Design review of a minibinder against bacterial large ribosomal subunit protein uL10

Target sequence: MVLKREEKERLVAELHEKFKEVRAVILTDFTGLDVAQLSRLRRQLQERGMEYRVVKNTLLRRASQKTALEALAEHFVGPNAVVLSYEDPVLPAKILVDFAKEEPELQIKAGFVEGRVLEPKDVKALATLPPREVLIGQMVGLLKAPLAMLVGVLQAPMRELVGVLQAIKEGKSE

Starting binder sequence: SLEELKRLYDRLFKLFLKAAREFAEGEFSEEERERRREFLTVDAGFLQTLNEFIRSPEELSEEELERIIKALKKFIEAMRSQ

Predicted starting complex, target first:
Amino acid sequence: MVLKREEKERLVAELHEKFKEVRAVILTDFTGLDVAQLSRLRRQLQERGMEYRVVKNTLLRRASQKTALEALAEHFVGPNAVVLSYEDPVLPAKILVDFAKEEPELQIKAGFVEGRVLEPKDVKALATLPPREVLIGQMVGLLKAPLAMLVGVLQAPMRELVGVLQAIKEGKSE
Amino acid sequence: SLEELKRLYDRLFKLFLKAAREFAEGEFSEEERERRREFLTVDAGFLQTLNEFIRSPEELSEEELERIIKALKKFIEAMRSQ
């Protein structure tokens, strides 16, 4: 489908605003997937509040300008569909890795998570972590309560770092 | 400085990814697997919080920034010594 100039500019502007808000972006190559497979993946992601969009690389480059996602620019080559996650940095990786086990044609090309560009092997490693709700619960617990983390030599430095972060965040919440 | 915080964040993230890969690829007892999972979860929470400050640095005073840097340096050094 060839987009008119006005439609392309609207898409770029829309993506640009979304790129400012994302917590994670994962680039995939969907070559070899049929429409039913892509629709199933899109639905799985949409059910969790994420987006899966096939976008031309020239539009991705334009939308990423003046956002942190410029760091992904070298990966805007070849077929790309992007996963946009606004709240959970890990959940998109888990869904994509699980989907790729059933549909090996899906290839993870790169990710941008918590301010860093990730290689496919790093995205796969993220899929082994608990979802954001668990991470936030554990982190909130660390910030709100005295912590007795039994991590040997790491216990004191870990407790100190939690304490500093907790004090700063509580000072900001007033 | 903010640039120092960004460098330390990058170091922590690299160490985190290495630990995450070892967890994903390694074979451990269930006890060791649970310990590693819990550590990675807390470590990911640190990265998330630090990234929020890096994305909005105006919310940090210079004193607060230096407190973070000092504590973060100690934590990274402990991680490297395992």

All structures and binding outcomes described here are computed predictions, not measurements.

1. Computed for N51M: essentially unaltered binding to the target. Asn51, on binder helix 2, hydrogen-bonds to target Glu114 and rests against it. Methionine keeps the packing without the bond, which suggests that the bond is dispensable or offset by small shifts elsewhere. The starting design remains the parent.

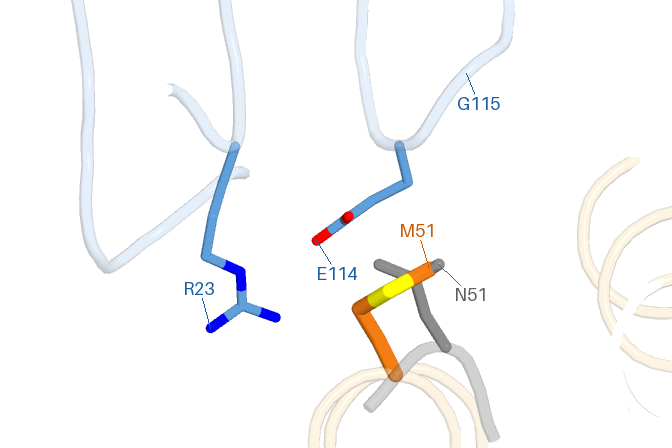
N51M beside target Arg23, Glu114 and Gly115, with the old side chain gray, the new one orange and target residues blue. These views use one predicted model apiece and draw its polar contacts as dashes; the text counts only contacts that most of the models share.

2. Note: F13M together with A78G is expected to weaken the complex greatly. In the parent, Phe13 on helix 1 lies against target Glu114, Arg116 and Leu118, while Ala78 on helix 3 meets target Pro157. The variant has no reliable placement on the target. Losing the ring or loosening a helix with glycine could each do harm, but their effects cannot be separated here.

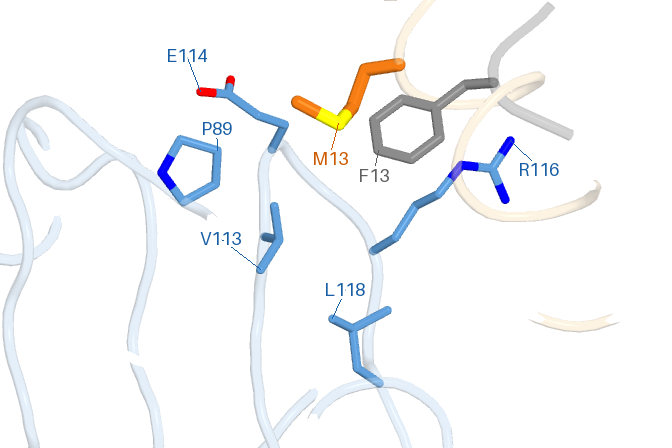
F13M with target Pro89, Val113, Glu114, Arg116 and Leu118.

3. Here F53A is examined. Predicted binding is diminished by it. Phe53 on binder helix 2 covers target Leu165 and Ile168, whereas alanine makes no lasting contact, probably leaving this hydrophobic patch less buried. Binder Tyr9, Gln48 and Asn51 also lose contacts with target Glu114.

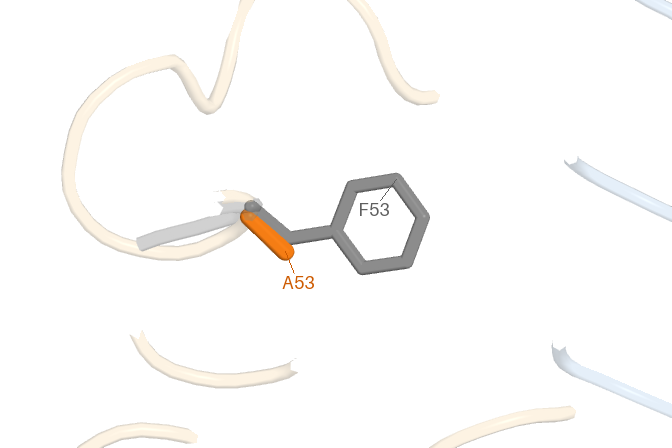
F53A, with the parent laid onto the variant's pose and no target residue near enough to draw.

4. With F39Y installed, the design is predicted to be an inferior binder. Phe39 on binder helix 2 sits against target Leu154 and Met158, and tyrosine keeps only the latter. The added hydroxyl may be poorly suited to these nonpolar surroundings. The salt bridge from binder Glu52 to target Arg23 also disappears.

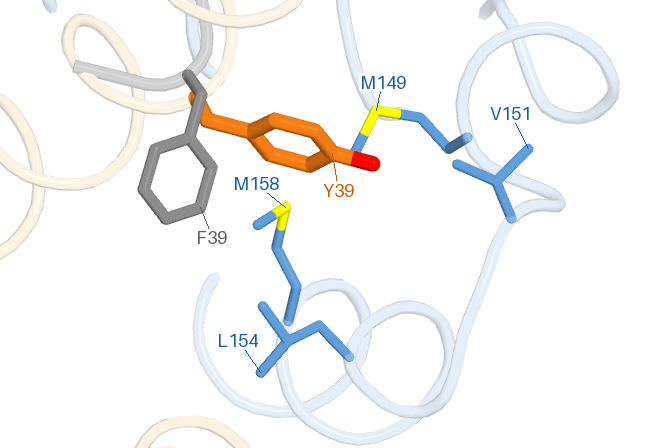
F39Y with target Met149, Val151, Leu154 and Met158.

5. Once F75A is introduced, modelled binding becomes weaker. Phe75 on binder helix 3 nestles among target Leu154, Pro157, Met158 and Leu161. A methyl group is presumably too small to fill that space, although the variant's pose is too uncertain to show its contacts.

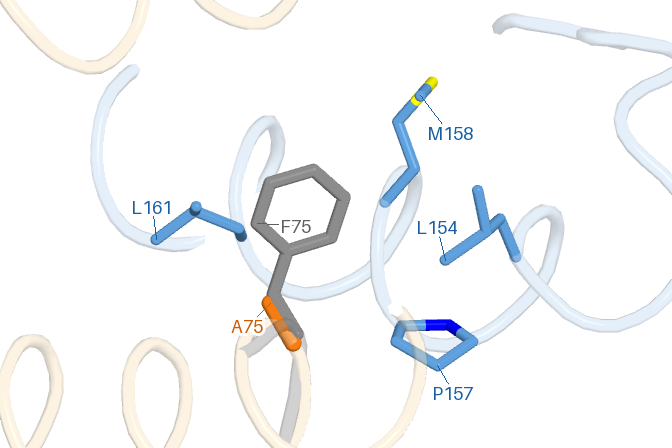
F75A laid onto the parent's pose, with target Leu154, Pro157, Met158 and Leu161.

6. Computed for E64F: much weaker binding to the target. Glu64 on binder helix 3 leans on target Ile168 and forms a salt bridge with target Lys172. Phenylalanine cannot pair with that charge, a plausible cause, but no dependable bound arrangement emerges to confirm it.

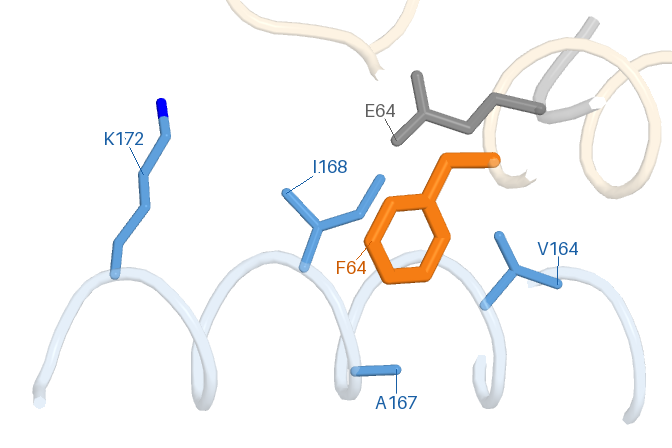
E64F with target Val164, Ala167, Ile168 and Lys172.

7. Note: combining G45A and A78E is expected to weaken the complex severely. Gly45 on binder helix 2 only grazes target Met139, and binder Ala78 rests on target Pro157. The variant cannot be placed with confidence. The added methyl may crowd the interface, or glutamate may bring charge onto a nonpolar surface, and neither mutation can be blamed alone.

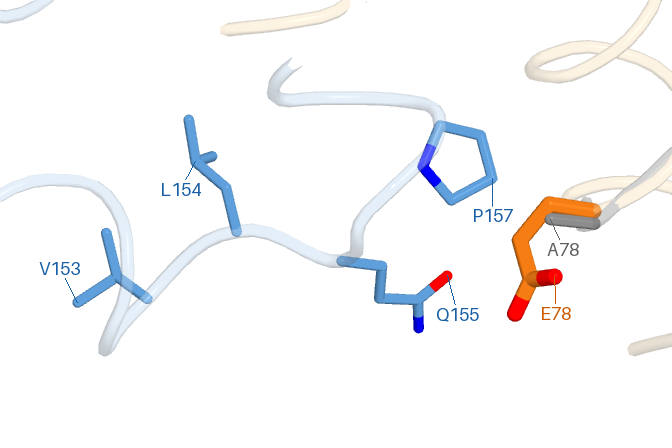
A78E with target Val153, Leu154, Gln155 and Pro157.

8. Here L12F and K14E are examined together. Predicted binding is enhanced by them, and this variant becomes the parent. Both lie on binder helix 1, where position 12 has no persistent target contact and position 14 only brushes target Arg116, before and after. Glutamate may suit that positive neighbor better than lysine, yet binder Asp10 loses its salt bridge to the same arginine. The contacts do not explain the gain or show which mutation provides it.

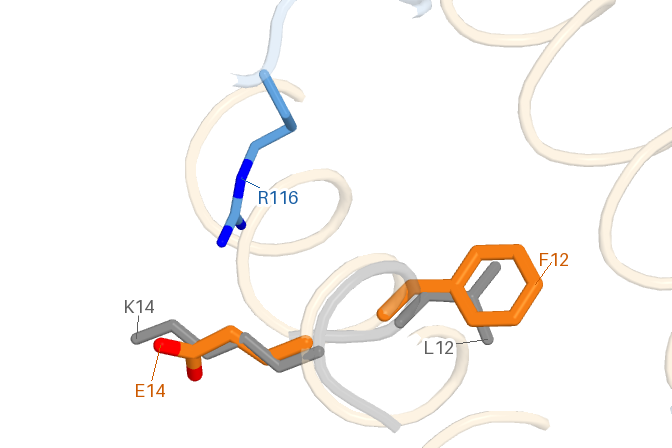
K14E and L12F with target Arg116.

9. With F13L installed, the design is expected to be a far poorer binder. In this parent, Phe13 contacts target Glu114 and Arg116, while leucine reaches only the arginine. Binder Tyr9 also loses its hydrogen bond to the backbone of target Glu114. The broad aromatic ring seems to support this region in a way that a smaller aliphatic side chain cannot.

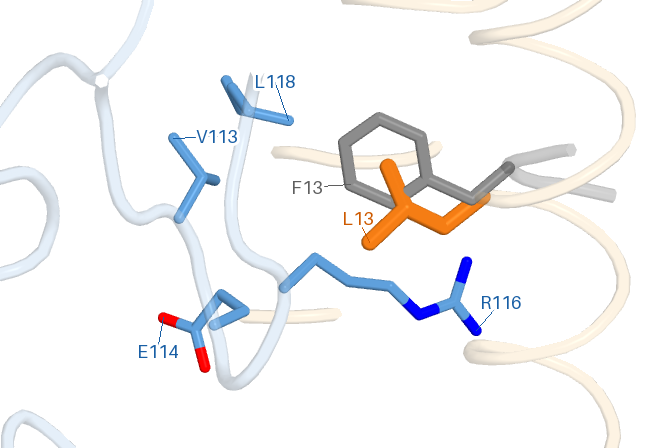
F13L with target Val113, Glu114, Arg116 and Leu118.

10. Once N51I is introduced, predicted binding becomes much weaker. Isoleucine still touches target Glu114 but gives up asparagine's hydrogen bond. Methionine loses that bond without penalty in variant 1, so its absence is unlikely to be the whole cause. The β-branched shape may fit binder helix 2 poorly, though the two variants also have different parents.

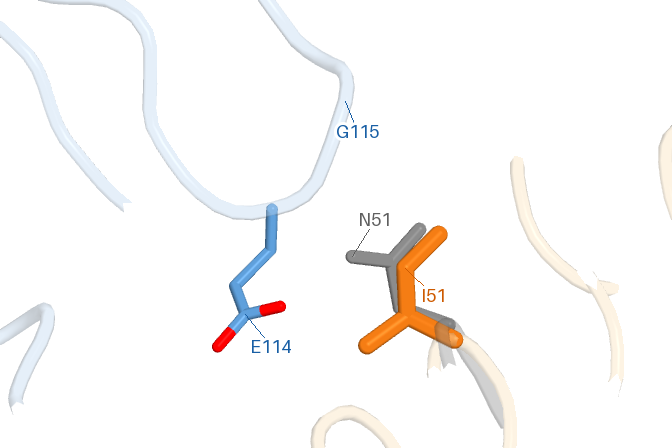
N51I with target Glu114 and Gly115.

11. Computed for E38I: weaker binding to the target. Glu38 on helix 2 of the parent lies against target Met149. Isoleucine finds no stable partner, and binder Arg35 loses its contact with Met149 too. Reach may matter more than hydrophobicity at this position.

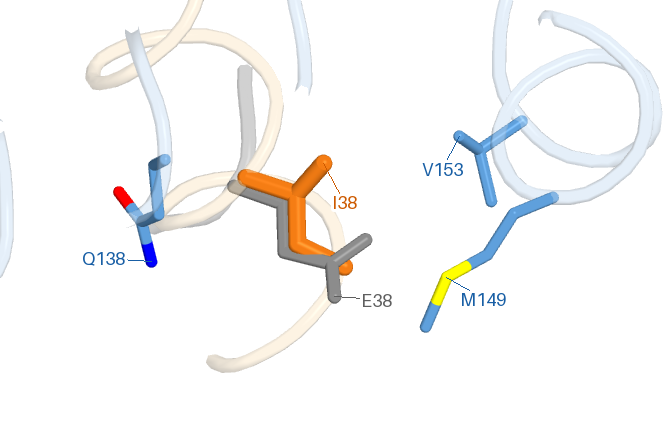
E38I with target Gln138, Met149 and Val153.

12. Note: F46W is expected to weaken the complex sharply. Phe46 on binder helix 2 fits among target Met139, Met158, Leu161, Val162 and Leu165. Tryptophan loses Met158 and Leu161 from this set, and binder Ala44 and Glu52 part from target Leu135 and Arg132, respectively. The indole is probably too bulky to seat in the same way.

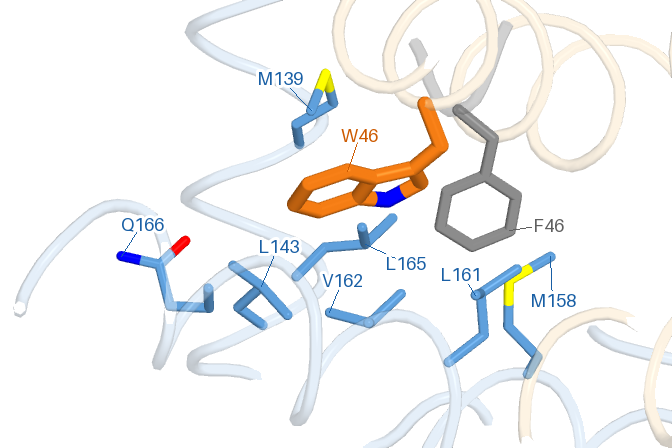
F46W with target Met139, Leu143, Met158, Leu161, Val162, Leu165 and Gln166.

13. Here F46M is examined. Modelled binding is enhanced by it, and the mutation is carried forward. Methionine retains all of phenylalanine's partners, while binder Phe39, Val42 and Leu50 gain contacts with target Leu150, Met139 and Leu165, respectively. Together with the tryptophan result, this suggests that a slimmer, flexible side chain lets helix 2 settle more closely.

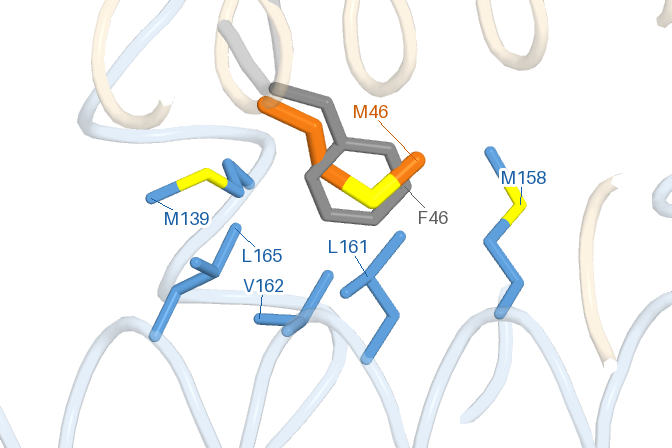
F46M with target Met139, Met158, Leu161, Val162 and Leu165.

14. With D43V installed, the design is predicted to bind less well. Aspartate and valine alike make only marginal contact with target Met158, so the contacts leave the result unexplained. A β-branched, nonpolar residue may be less favorable for binder helix 2 itself.

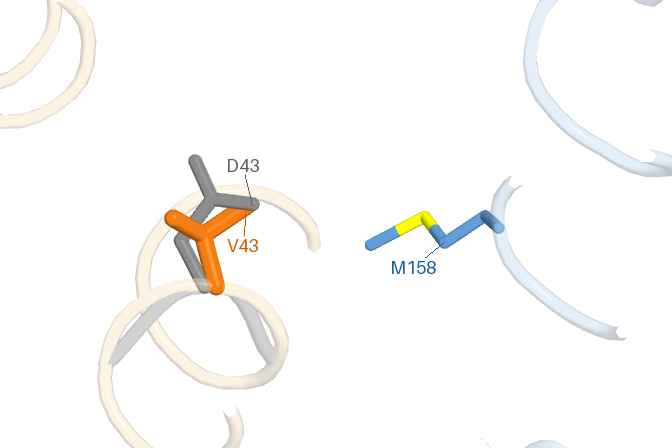
D43V with target Met158.

15. Once A44F is introduced, predicted binding becomes tighter, and this variant takes over as the parent. Ala44 on binder helix 2 touches only target Leu135. Phenylalanine keeps that contact and extends to target Pro89, Val90, Val113, Glu114, Leu126 and Leu129, apparently filling a largely hydrophobic pocket. New hydrogen bonds join binder Arg37 to the backbone of target Thr128 and binder Gln48 to target Glu114, although binder Val42 and Met46 lose touch with target Met139.

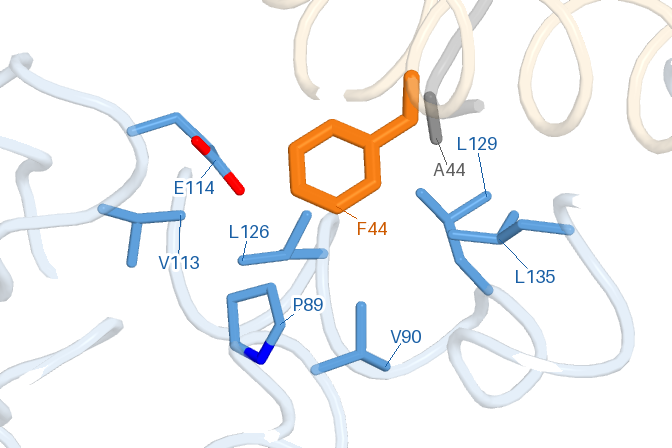
A44F with target Pro89, Val90, Val113, Glu114, Leu126, Leu129 and Leu135.

16. Computed for R67W: weaker binding to the target. Arg67 on binder helix 3 skims target Val164, Ala167 and Ile168. Tryptophan makes firmer contact with Ile168, so lost packing does not account for the decline. A flexible, charged side chain may simply suit this edge of the interface better.

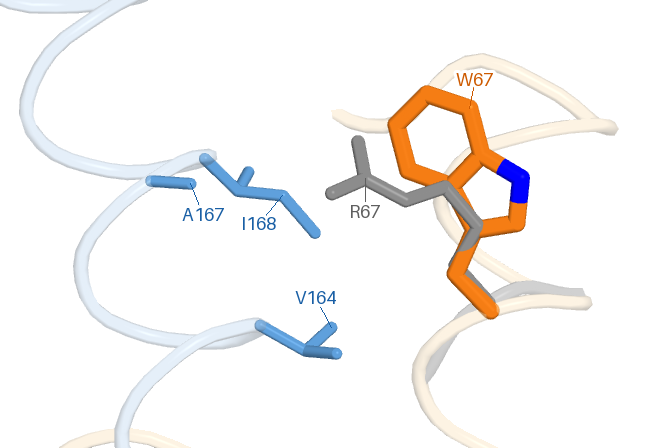
R67W with target Val164, Ala167 and Ile168.

The best design overall is variant 15, which carries L12F, K14E, A44F and F46M. It is predicted to bind far better than the starting design, and its interface is modelled with confidence.

Final binder sequence: SLEELKRLYDRFFELFLKAAREFAEGEFSEEERERRREFLTVDFGMLQTLNEFIRSPEELSEEELERIIKALKKFIEAMRSQ

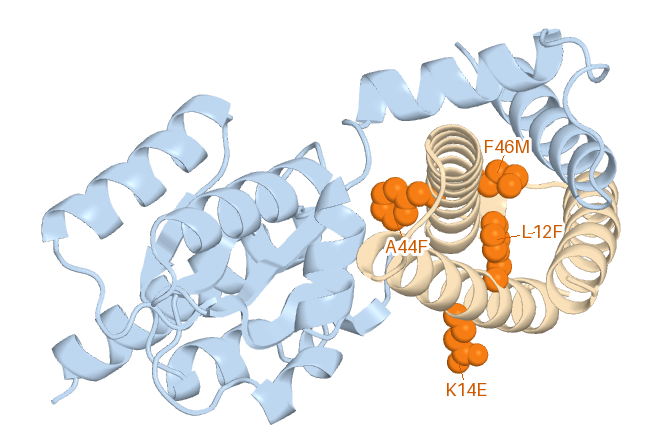
The whole final complex, with the target pale blue, the binder pale orange and side chains that differ from the start as orange spheres.

The predictions favor a hydrophobic interface with each side chain sized to its site. On binder helix 2, that means phenylalanine at 44 for the pocket around target Val113, Leu126 and Leu129, and flexible methionine at 46 against target Met158, Leu161, Val162 and Leu165. Phenylalanines are also favored at binder positions 39, 53 and 75, along the target's helical surface from Leu154 to Ile168, and at binder position 13, against target Glu114 and Arg116.

Around this core, the predictions favor keeping the binder's charged Glu38, Asp43 and Arg67, along with Glu64 opposite target Lys172. Binder position 51 accepts asparagine or methionine. The binder's Phe12 and Glu14 are supported only as a pair, and the case for keeping Gly45 and Ala78 likewise rests on double mutations. The binder changes to avoid are smaller side chains at 13, 53 or 75, tyrosine at 39, tryptophan at 46, isoleucine at 51, and hydrophobic replacements for the charged residues at 38, 43, 64 and 67.